Designing a minibinder against a bacterial carbonic anhydrase

The target is a bacterial carbonic anhydrase, from the family of enzymes that interconvert carbon dioxide and bicarbonate. The binding site is a mostly helical surface with adjoining loops.

Target sequence: MSHICDAIVVCCIDFRFQKFIRDWTDKNLAGKTFDLVGYAGSTKDLDTILKQIDISVRLHRITRVVLIHHEECGAYGSESTPDRHRNDLFKAKSSILSLNPHLTVDLYYLTLSGEFISVSNP

Starting minibinder, 66 residues: MEYTENTRAAALLPKGETKPRIFYVKLDKETGKYDVYDLNDNFIGIYTEEEVKEYQRKARKLYYAR

The two are predicted to dock like this:
Amino acid sequence: MSHICDAIVVCCIDFRFQKFIRDWTDKNLAGKTFDLVGYAGSTKDLDTILKQIDISVRLHRITRVVLIHHEECGAYGSESTPDRHRNDLFKAKSSILSLNPHLTVDLYYLTLSGEFISVSNP
Amino acid sequence: MEYTENTRAAALLPKGETKPRIFYVKLDKETGKYDVYDLNDNFIGIYTEEEVKEYQRKARKLYYAR
Repeated sequence: MSHICDAIVVCCIDFRFQKFIRDWTDKNLAGKTFDLVGYAGSTKDLDTILKQIDISVRLHRITRVVLIHHEECGAYGSESTPDRHRNDLFKAKSSILSLNPHLTVDLYYLTLSGEFISVSNP
Repeated sequence: MEYTENTRAAALLPKGETKPRIFYVKLDKETGKYDVYDLNDNFIGIYTEEEVKEYQRKARKLYYAR
């Protein structure tokens, strides 16, 4: 039996954002399947996140990665600034593409009001 | 290290290494060489463009062979 899915979604464990994320995936990934990773700080622990993505690539043949960082992330403490999150998201995207250049990697900064702000390349 | 338009990640297999690692390489436009950092932003050294290409080719070969 095939273990193929469309995407992996990576986000923080923060309880304040899970409904926003579920509503987003219900809308933007409707009719698709995806792996889900909740990890404190999201891509902040990049080595760990890269291992999870590698599993989804090799075993589930994903073609899309969605990376979500959120406003006022406890794992970042006082360093939870929009610029720091954008920089870490760029580093994560570049790292993913260095080994799997065929993947689509979408980056979002999720605000306390539930707005998904798309992060584009610098 | 600040991530700019001159910075990218590359999986590299430097001489003497047996497993690929991901590094950040930052192009120094004045010299045409790359400042190389690990994932924790520790400075590793300066590689030429040819070294980056060769180490990346070797790293990708091992990665896709597994």

On the target, the site runs along a helix bearing N87, F90, K91, S94, S95, S98 and L99 and into a loop at N100. Beside it lies a second helical stretch with L46, D47, L50, D54 and R58.

All structures and outcomes described here are computed predictions, judged at the interface, and none is a measurement. Each design is made from the best one so far, called the working design, and compared with it. Replacements always refer to the binder.

1. What does T4L do in the binder's opening loop? The modelled interface deteriorates. Neither threonine nor leucine makes a lasting contact with the target here, so the contacts do not explain the result. The starting sequence remains the working design.

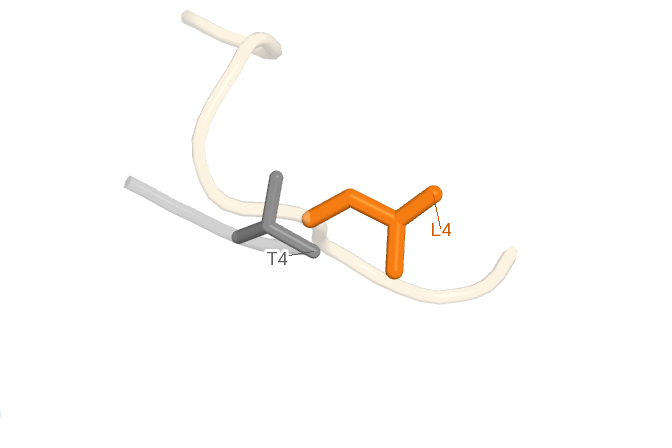
T4L is shown with the old side chain in gray and the new in orange; target residues, blue in these close-ups, are too distant to appear here. Each close-up shows one of several predicted models, with close polar atoms joined by dashes; only those that persist from model to model count as bonds in the text.

2. How do the loop replacements M1E, L39R and D41Y fare together? The modelled interface deteriorates sharply, and they are set aside. In the working design, binder M1 and L39 only graze the target, L39 near its L46 and L50, while binder D41 forms a salt bridge with target K91. The new binder cannot be placed reliably. Losing the charge pair or putting arginine near leucines could be costly, but the effects cannot be separated.

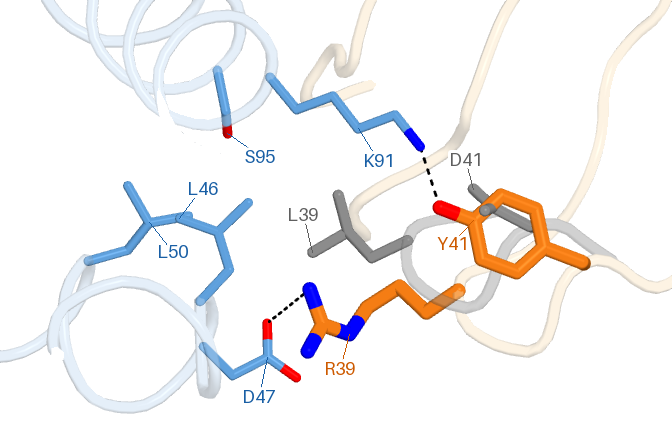
L39R and D41Y are shown with target L46, D47, L50, K91 and S95.

3. What follows from pairing D41E with R66Q? The modelled interface deteriorates, so the working design stands. Both original residues form salt bridges, binder D41 with target K91 and binder R66 with target D54, and the variant has no dependable predicted position. Glutamate keeps the charge but lengthens the reach, while glutamine removes the charge. Either may weaken a pairing, even though R66Q also takes away a like charge near target R58.

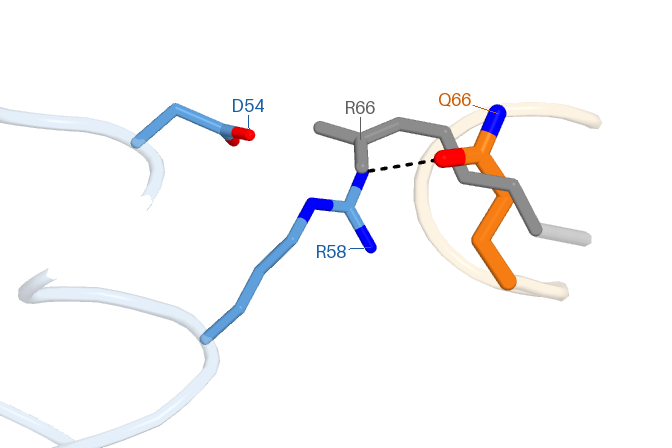
R66Q is shown with target D54 and R58.

4. What happens when Y3F removes a hydroxyl from the opening loop? The modelled interface improves, and this becomes the working design. Like tyrosine, phenylalanine rests against target F90, K91 and S94 and keeps a backbone hydrogen bond to N87. The hydroxyl's bond to target S94 goes, while binder M1 gains a backbone hydrogen bond to target N87 and binder Y63 settles against target N100. The ring seems to be what counts, plausibly because it suits the target's aromatic F90 and the hydrocarbon stem of K91.

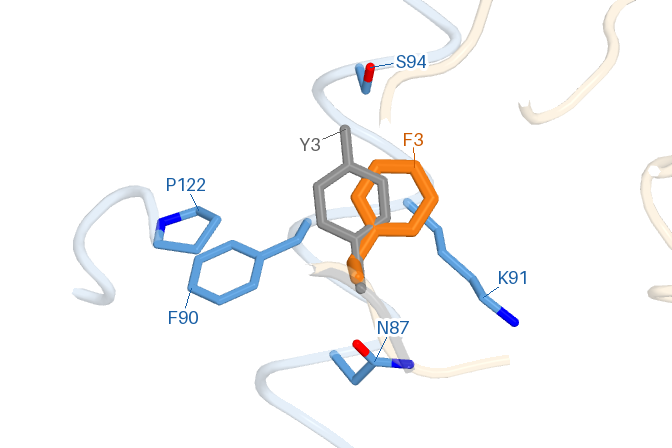
Y3F is shown with target N87, F90, K91, S94 and P122.

5. Does I22L, in the second strand, make a difference? The modelled interface is essentially unchanged, and isoleucine stays. Isoleucine touches target S95 and L99, whereas leucine keeps only L99. Contacts of binder A11 with target L99 and binder Y63 with target N100 also lapse. The position appears to tolerate some variation in aliphatic shape.

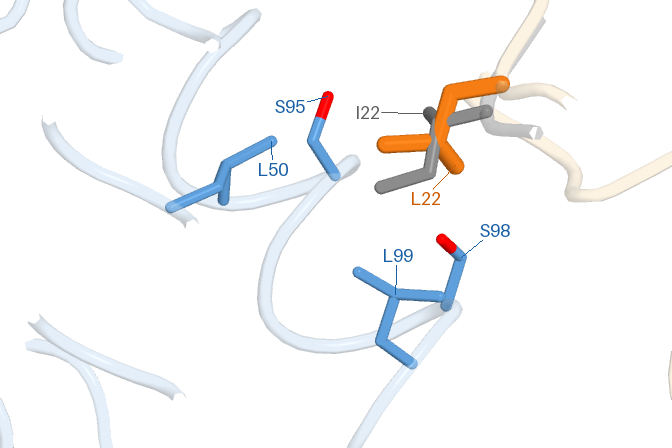
I22L is shown with target L50, S95, S98 and L99.

6. What does Y24R do further along that strand? It makes the modelled interface deteriorate greatly and is not kept. Tyrosine lies against target K91, but with arginine the prediction finds no reliable arrangement. A likely reason is that a ring able to support the lysine's stem gives way to a positive charge that repels its tip.

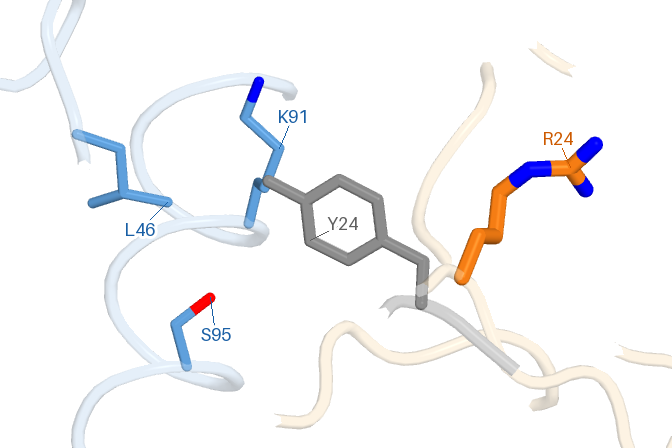
Y24R is shown with target L46, K91 and S95.

7. How does A11E fare in the first strand? The modelled interface deteriorates severely, and alanine stays. Alanine sits against target L99, which glutamate hardly reaches. Binder Y24 gains a hydrogen bond to target S95, but binder M1, F3 and R60 lose their respective contacts with target N87, F90 and S98. A carboxylate is probably a poor neighbour for leucine, and the disturbance seems to spread along the helix.

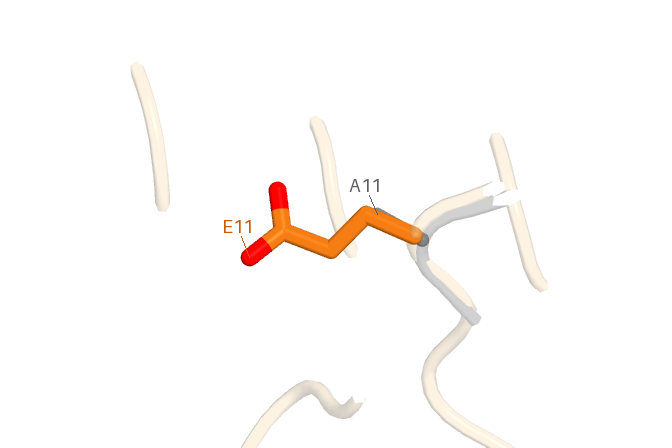
A11E is shown with the old binder laid onto the new pose and no target residue near enough to draw.

8. What comes of Y63Q in the binder's helix? The modelled interface deteriorates, leaving the working design as it is. Tyrosine hydrogen-bonds to target D54 and N100 and leans on L99 and N100, while glutamine holds no steady contact. Binder A11 also slips from target L99, and binder R60 and Y64 lose hydrogen bonds to the target backbone. A flexible polar side chain apparently cannot support this end of the interface as the ring does.

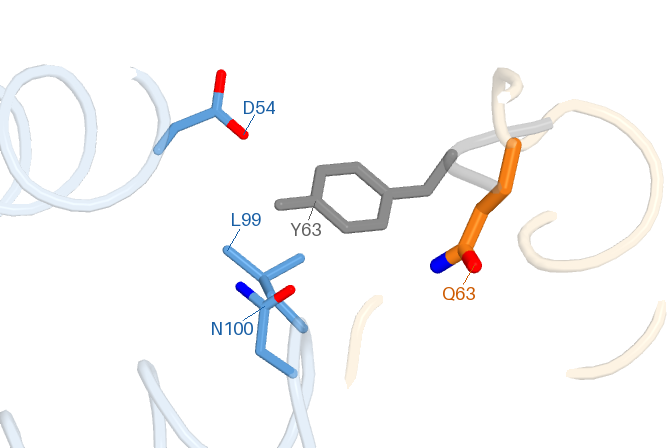
Y63Q is shown with target D54, L99 and N100.

9. What is the joint effect of F3W, A9H and D41E? There is a large deterioration in the modelled interface, and none is carried forward. Beforehand, binder F3 lies on target F90, K91 and S94, binder A9 fits against S94 and S95 with a backbone hydrogen bond to S94, and binder D41 pairs with K91. Afterwards, the binder's placement is uncertain. Every replacement adds bulk, so crowding is plausible, though no single one can be blamed.

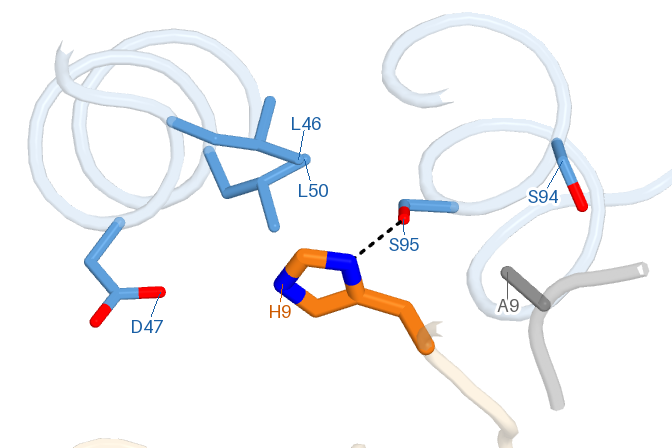
A9H is shown with target L46, D47, L50, S94 and S95.

10. How does Y63L compare with the working design? The modelled interface holds about level, and tyrosine is retained. Leucine only brushes target L99 and lacks tyrosine's hydrogen bonds to D54 and N100. Binder A11, R60 and R66 also lose their respective contacts with target L99, S98 and D54. The contacts do not explain why this costs so little, but the contrast with glutamine suggests that nonpolar character matters more here than hydrogen bonding.

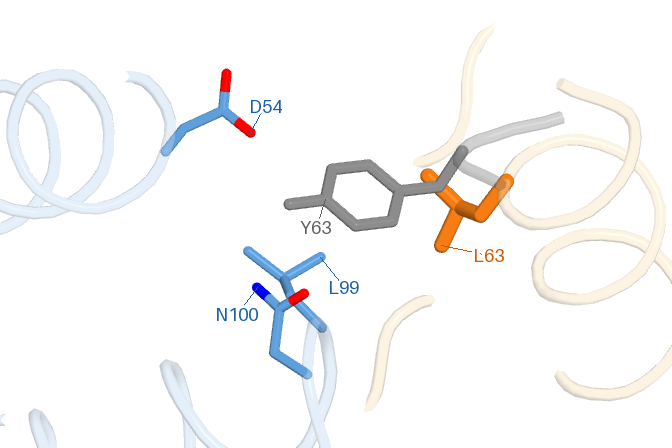
Y63L is shown with target D54, L99 and N100.

11. What if A9L and A11H enlarge two alanines of the first strand? The modelled interface deteriorates heavily, so both alanines remain. Binder A9 nestles against target S94 and S95, and binder A11 against L99, whereas the variant yields no trustworthy pose. With its backbone close enough to bond to the target helix, position 9 may lack room for leucine, although the histidine could also contribute.

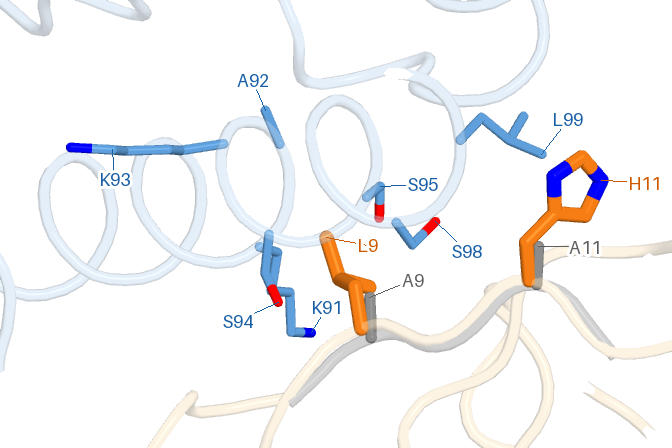
A9L and A11H are laid onto the earlier design's pose, with target residues including K91, S94, S95, S98 and L99.

12. Where do A10H, A11S and Q56H lead? The modelled interface deteriorates, and the working design is unchanged. Binder positions 10 and 56 skim target S98 both before and after. Serine at 11 trades alanine's packing against target L99 for glancing contact with S98 and L99, and binder R60 loses its bond to the S98 backbone. Poorer nonpolar contact at 11 is a reasonable explanation, though this design does not isolate it.

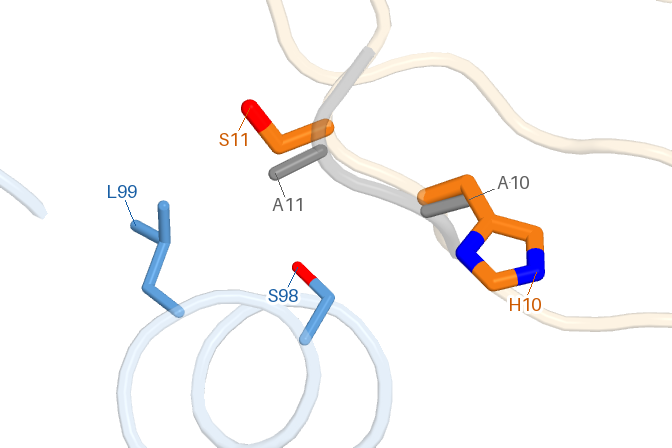
A11S and A10H are shown with target S98 and L99.

13. What do F3Q and Y24H do in combination? The modelled interface deteriorates steeply, and neither is adopted. Both original rings lie against target K91, with binder F3 also covering target F90 and S94. The variant cannot be positioned with confidence. Both replacements reduce nonpolar surface, which suggests that this part of the helix favors broad hydrophobic partners.

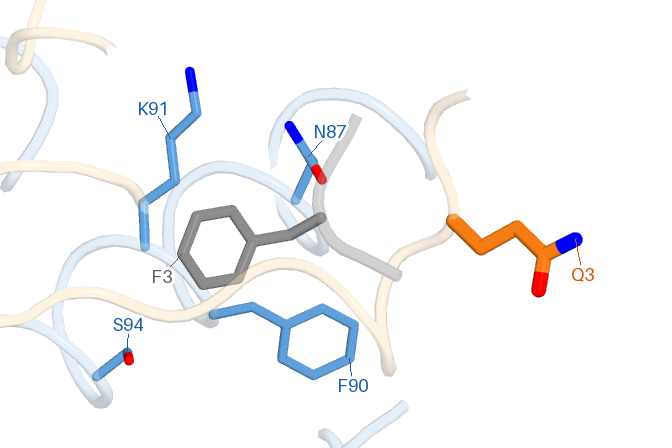
F3Q is laid onto the earlier design's pose, with target N87, F90, K91 and S94.

14. How does the binder respond to A10T with Y63H? Its modelled interface deteriorates, and the pair is dropped. Position 10 still only grazes target S98. Histidine at 63 gives up tyrosine's contacts with target D54 and N100 and scarcely meets L99. Binder M1 gains a backbone hydrogen bond to target K91, while binder R60 loses its bond to S98. The result fits a preference for a less polar residue at 63, but A10T may share the responsibility.

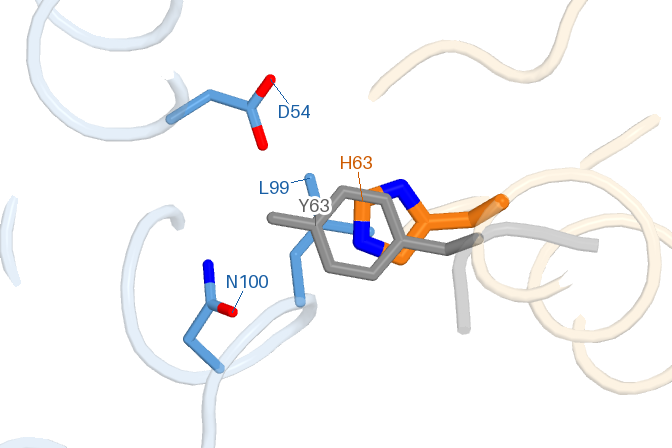
Y63H is shown with target D54, L99 and N100.

15. What results from combining A11L and Y24F? The modelled interface improves greatly, and both enter the working design. Their partners stay the same, target L99 for position 11 and target K91 for position 24. Elsewhere, binder F3 now reaches target P122 and binder L39 meets L46, while binder R60 loses its bond to S98 and binder Y63 leaves N100. Leucine probably covers L99 more fully than alanine, and phenylalanine keeps the ring without a hydroxyl to accommodate. How the gain divides between them is unknown.

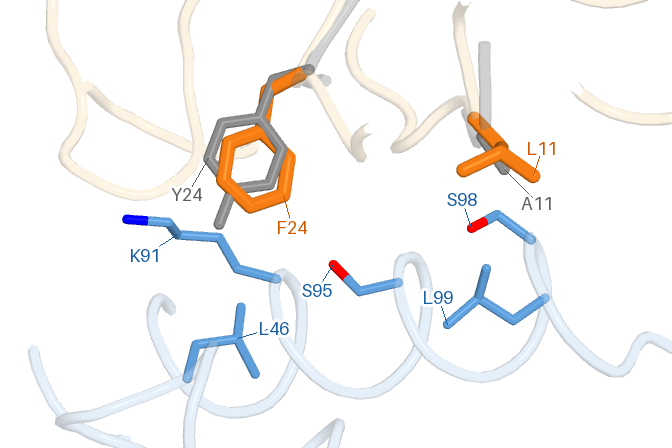
Y24F and A11L are shown with target L46, K91, S95, S98 and L99.

16. What happens with I22V, D38T and Y64D? The modelled interface improves, making this the working design. Valine keeps isoleucine's contacts with target S95 and L99, position 38 has no stable target contact in either form, and aspartate at 64 loses tyrosine's hydrogen bond to the L99 backbone. Binder R60 now bonds to the backbone of target S98 and L99, and binder R66 rests against target R58. Binder F3 and L39 let go of target P122 and L46. R60 may be taking over from Y64, but no one replacement can be credited.

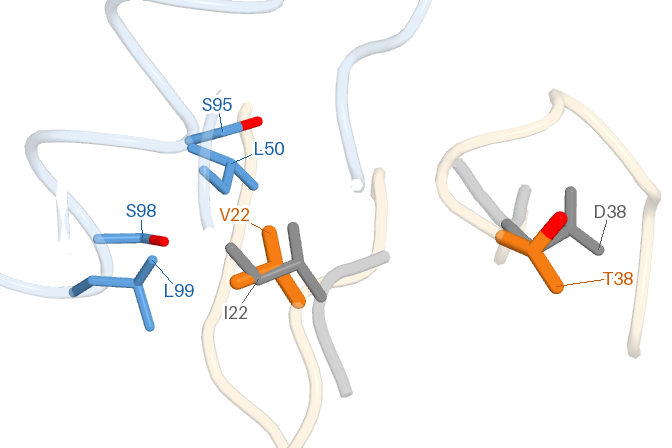
I22V and D38T are shown with target L50, S95, S98 and L99.

17. What is the effect of M1Y together with L11T? The modelled interface deteriorates sharply, and neither is kept. Tyrosine at 1 loses the backbone hydrogen bond to target N87 and only brushes K91. Threonine at 11 still meets target L99 and adds hydrogen bonds to the side chain and backbone of S98. Binder L39 and Y63 also regain contacts with target L46 and N100. The added bonds apparently fail to offset the smaller nonpolar surface at 11, the change at 1, or both.

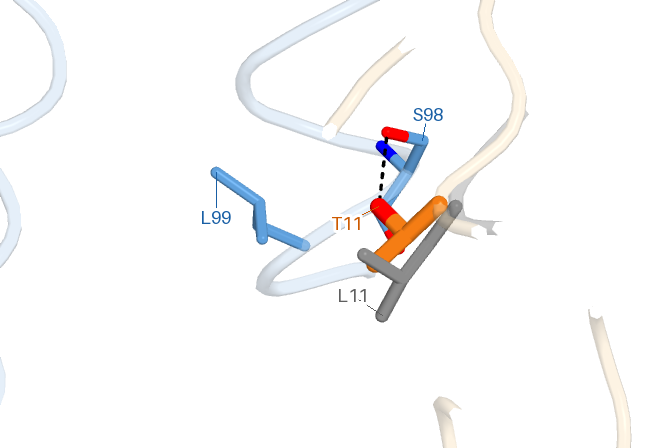
L11T is shown with target S98 and L99.

18. How do A9V and F24Y work out? The modelled interface deteriorates greatly, so the working design stands. Valine still touches target S94 and S95 but loses the backbone hydrogen bond to S94, while the ring at 24 stays on target K91. Binder F3 loses its hold on target N87, F90 and S94, despite gains by binder M1, L39 and Y63. Branched valine may push the strand and opening loop away from the helix, though the restored hydroxyl at 24 may also have a cost.

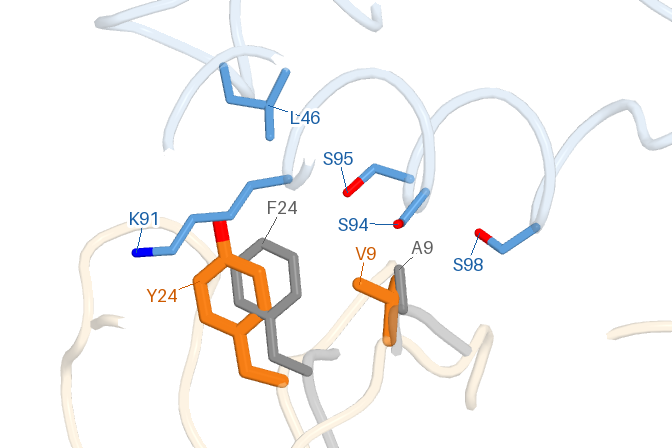
A9V and F24Y are shown with target L46, K91, S94, S95 and S98.

The best overall is design 16, which carries Y3F, A11L, I22V, Y24F, D38T and Y64D. Its interface is predicted with confidence and is greatly improved over the start.

Final sequence: MEFTENTRAALLLPKGETKPRVFFVKLDKETGKYDVYTLNDNFIGIYTEEEVKEYQRKARKLYDAR

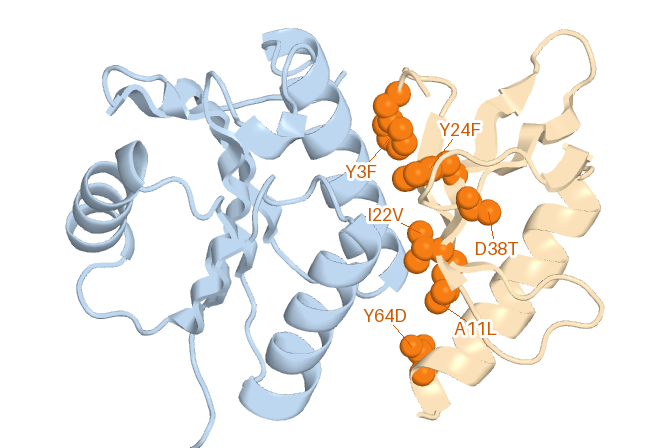
The whole final complex is shown with the target in pale blue, the binder in pale orange and the side chains that differ from the start as orange spheres.

The predictions favor a binder that lays nonpolar side chains along the target helix from F90 to L99. Phenylalanine is preferred to tyrosine at binder position 3, and the best design has another at 24, so that both rings meet target K91. Around target L99, it uses leucine at 11, an aliphatic residue at 22 and tyrosine at 63, where leucine does about as well in an earlier design. The evidence for leucine at 11 and phenylalanine at 24 applies to them as a pair.

Alanine appears to suit binder position 9, where the backbone bonds to target S94. The favored design also keeps backbone hydrogen bonds from binder M1 and F3 to target N87, bonds from binder R60 to the end of the target helix, and salt bridges from binder D41 and R66 to target K91 and D54. Neither salt-bridging residue is replaced alone, so its individual value is uncertain.

The predictions disfavor glutamate at 11, arginine at 24 and glutamine at 63, as well as leucine at 4 for reasons the contacts do not reveal. Combined replacements also caution against bulk at 9 and more polar side chains at 3, 11 and 24. On this surface, well-fitted nonpolar contact is expected to help more than extra side-chain hydrogen bonds.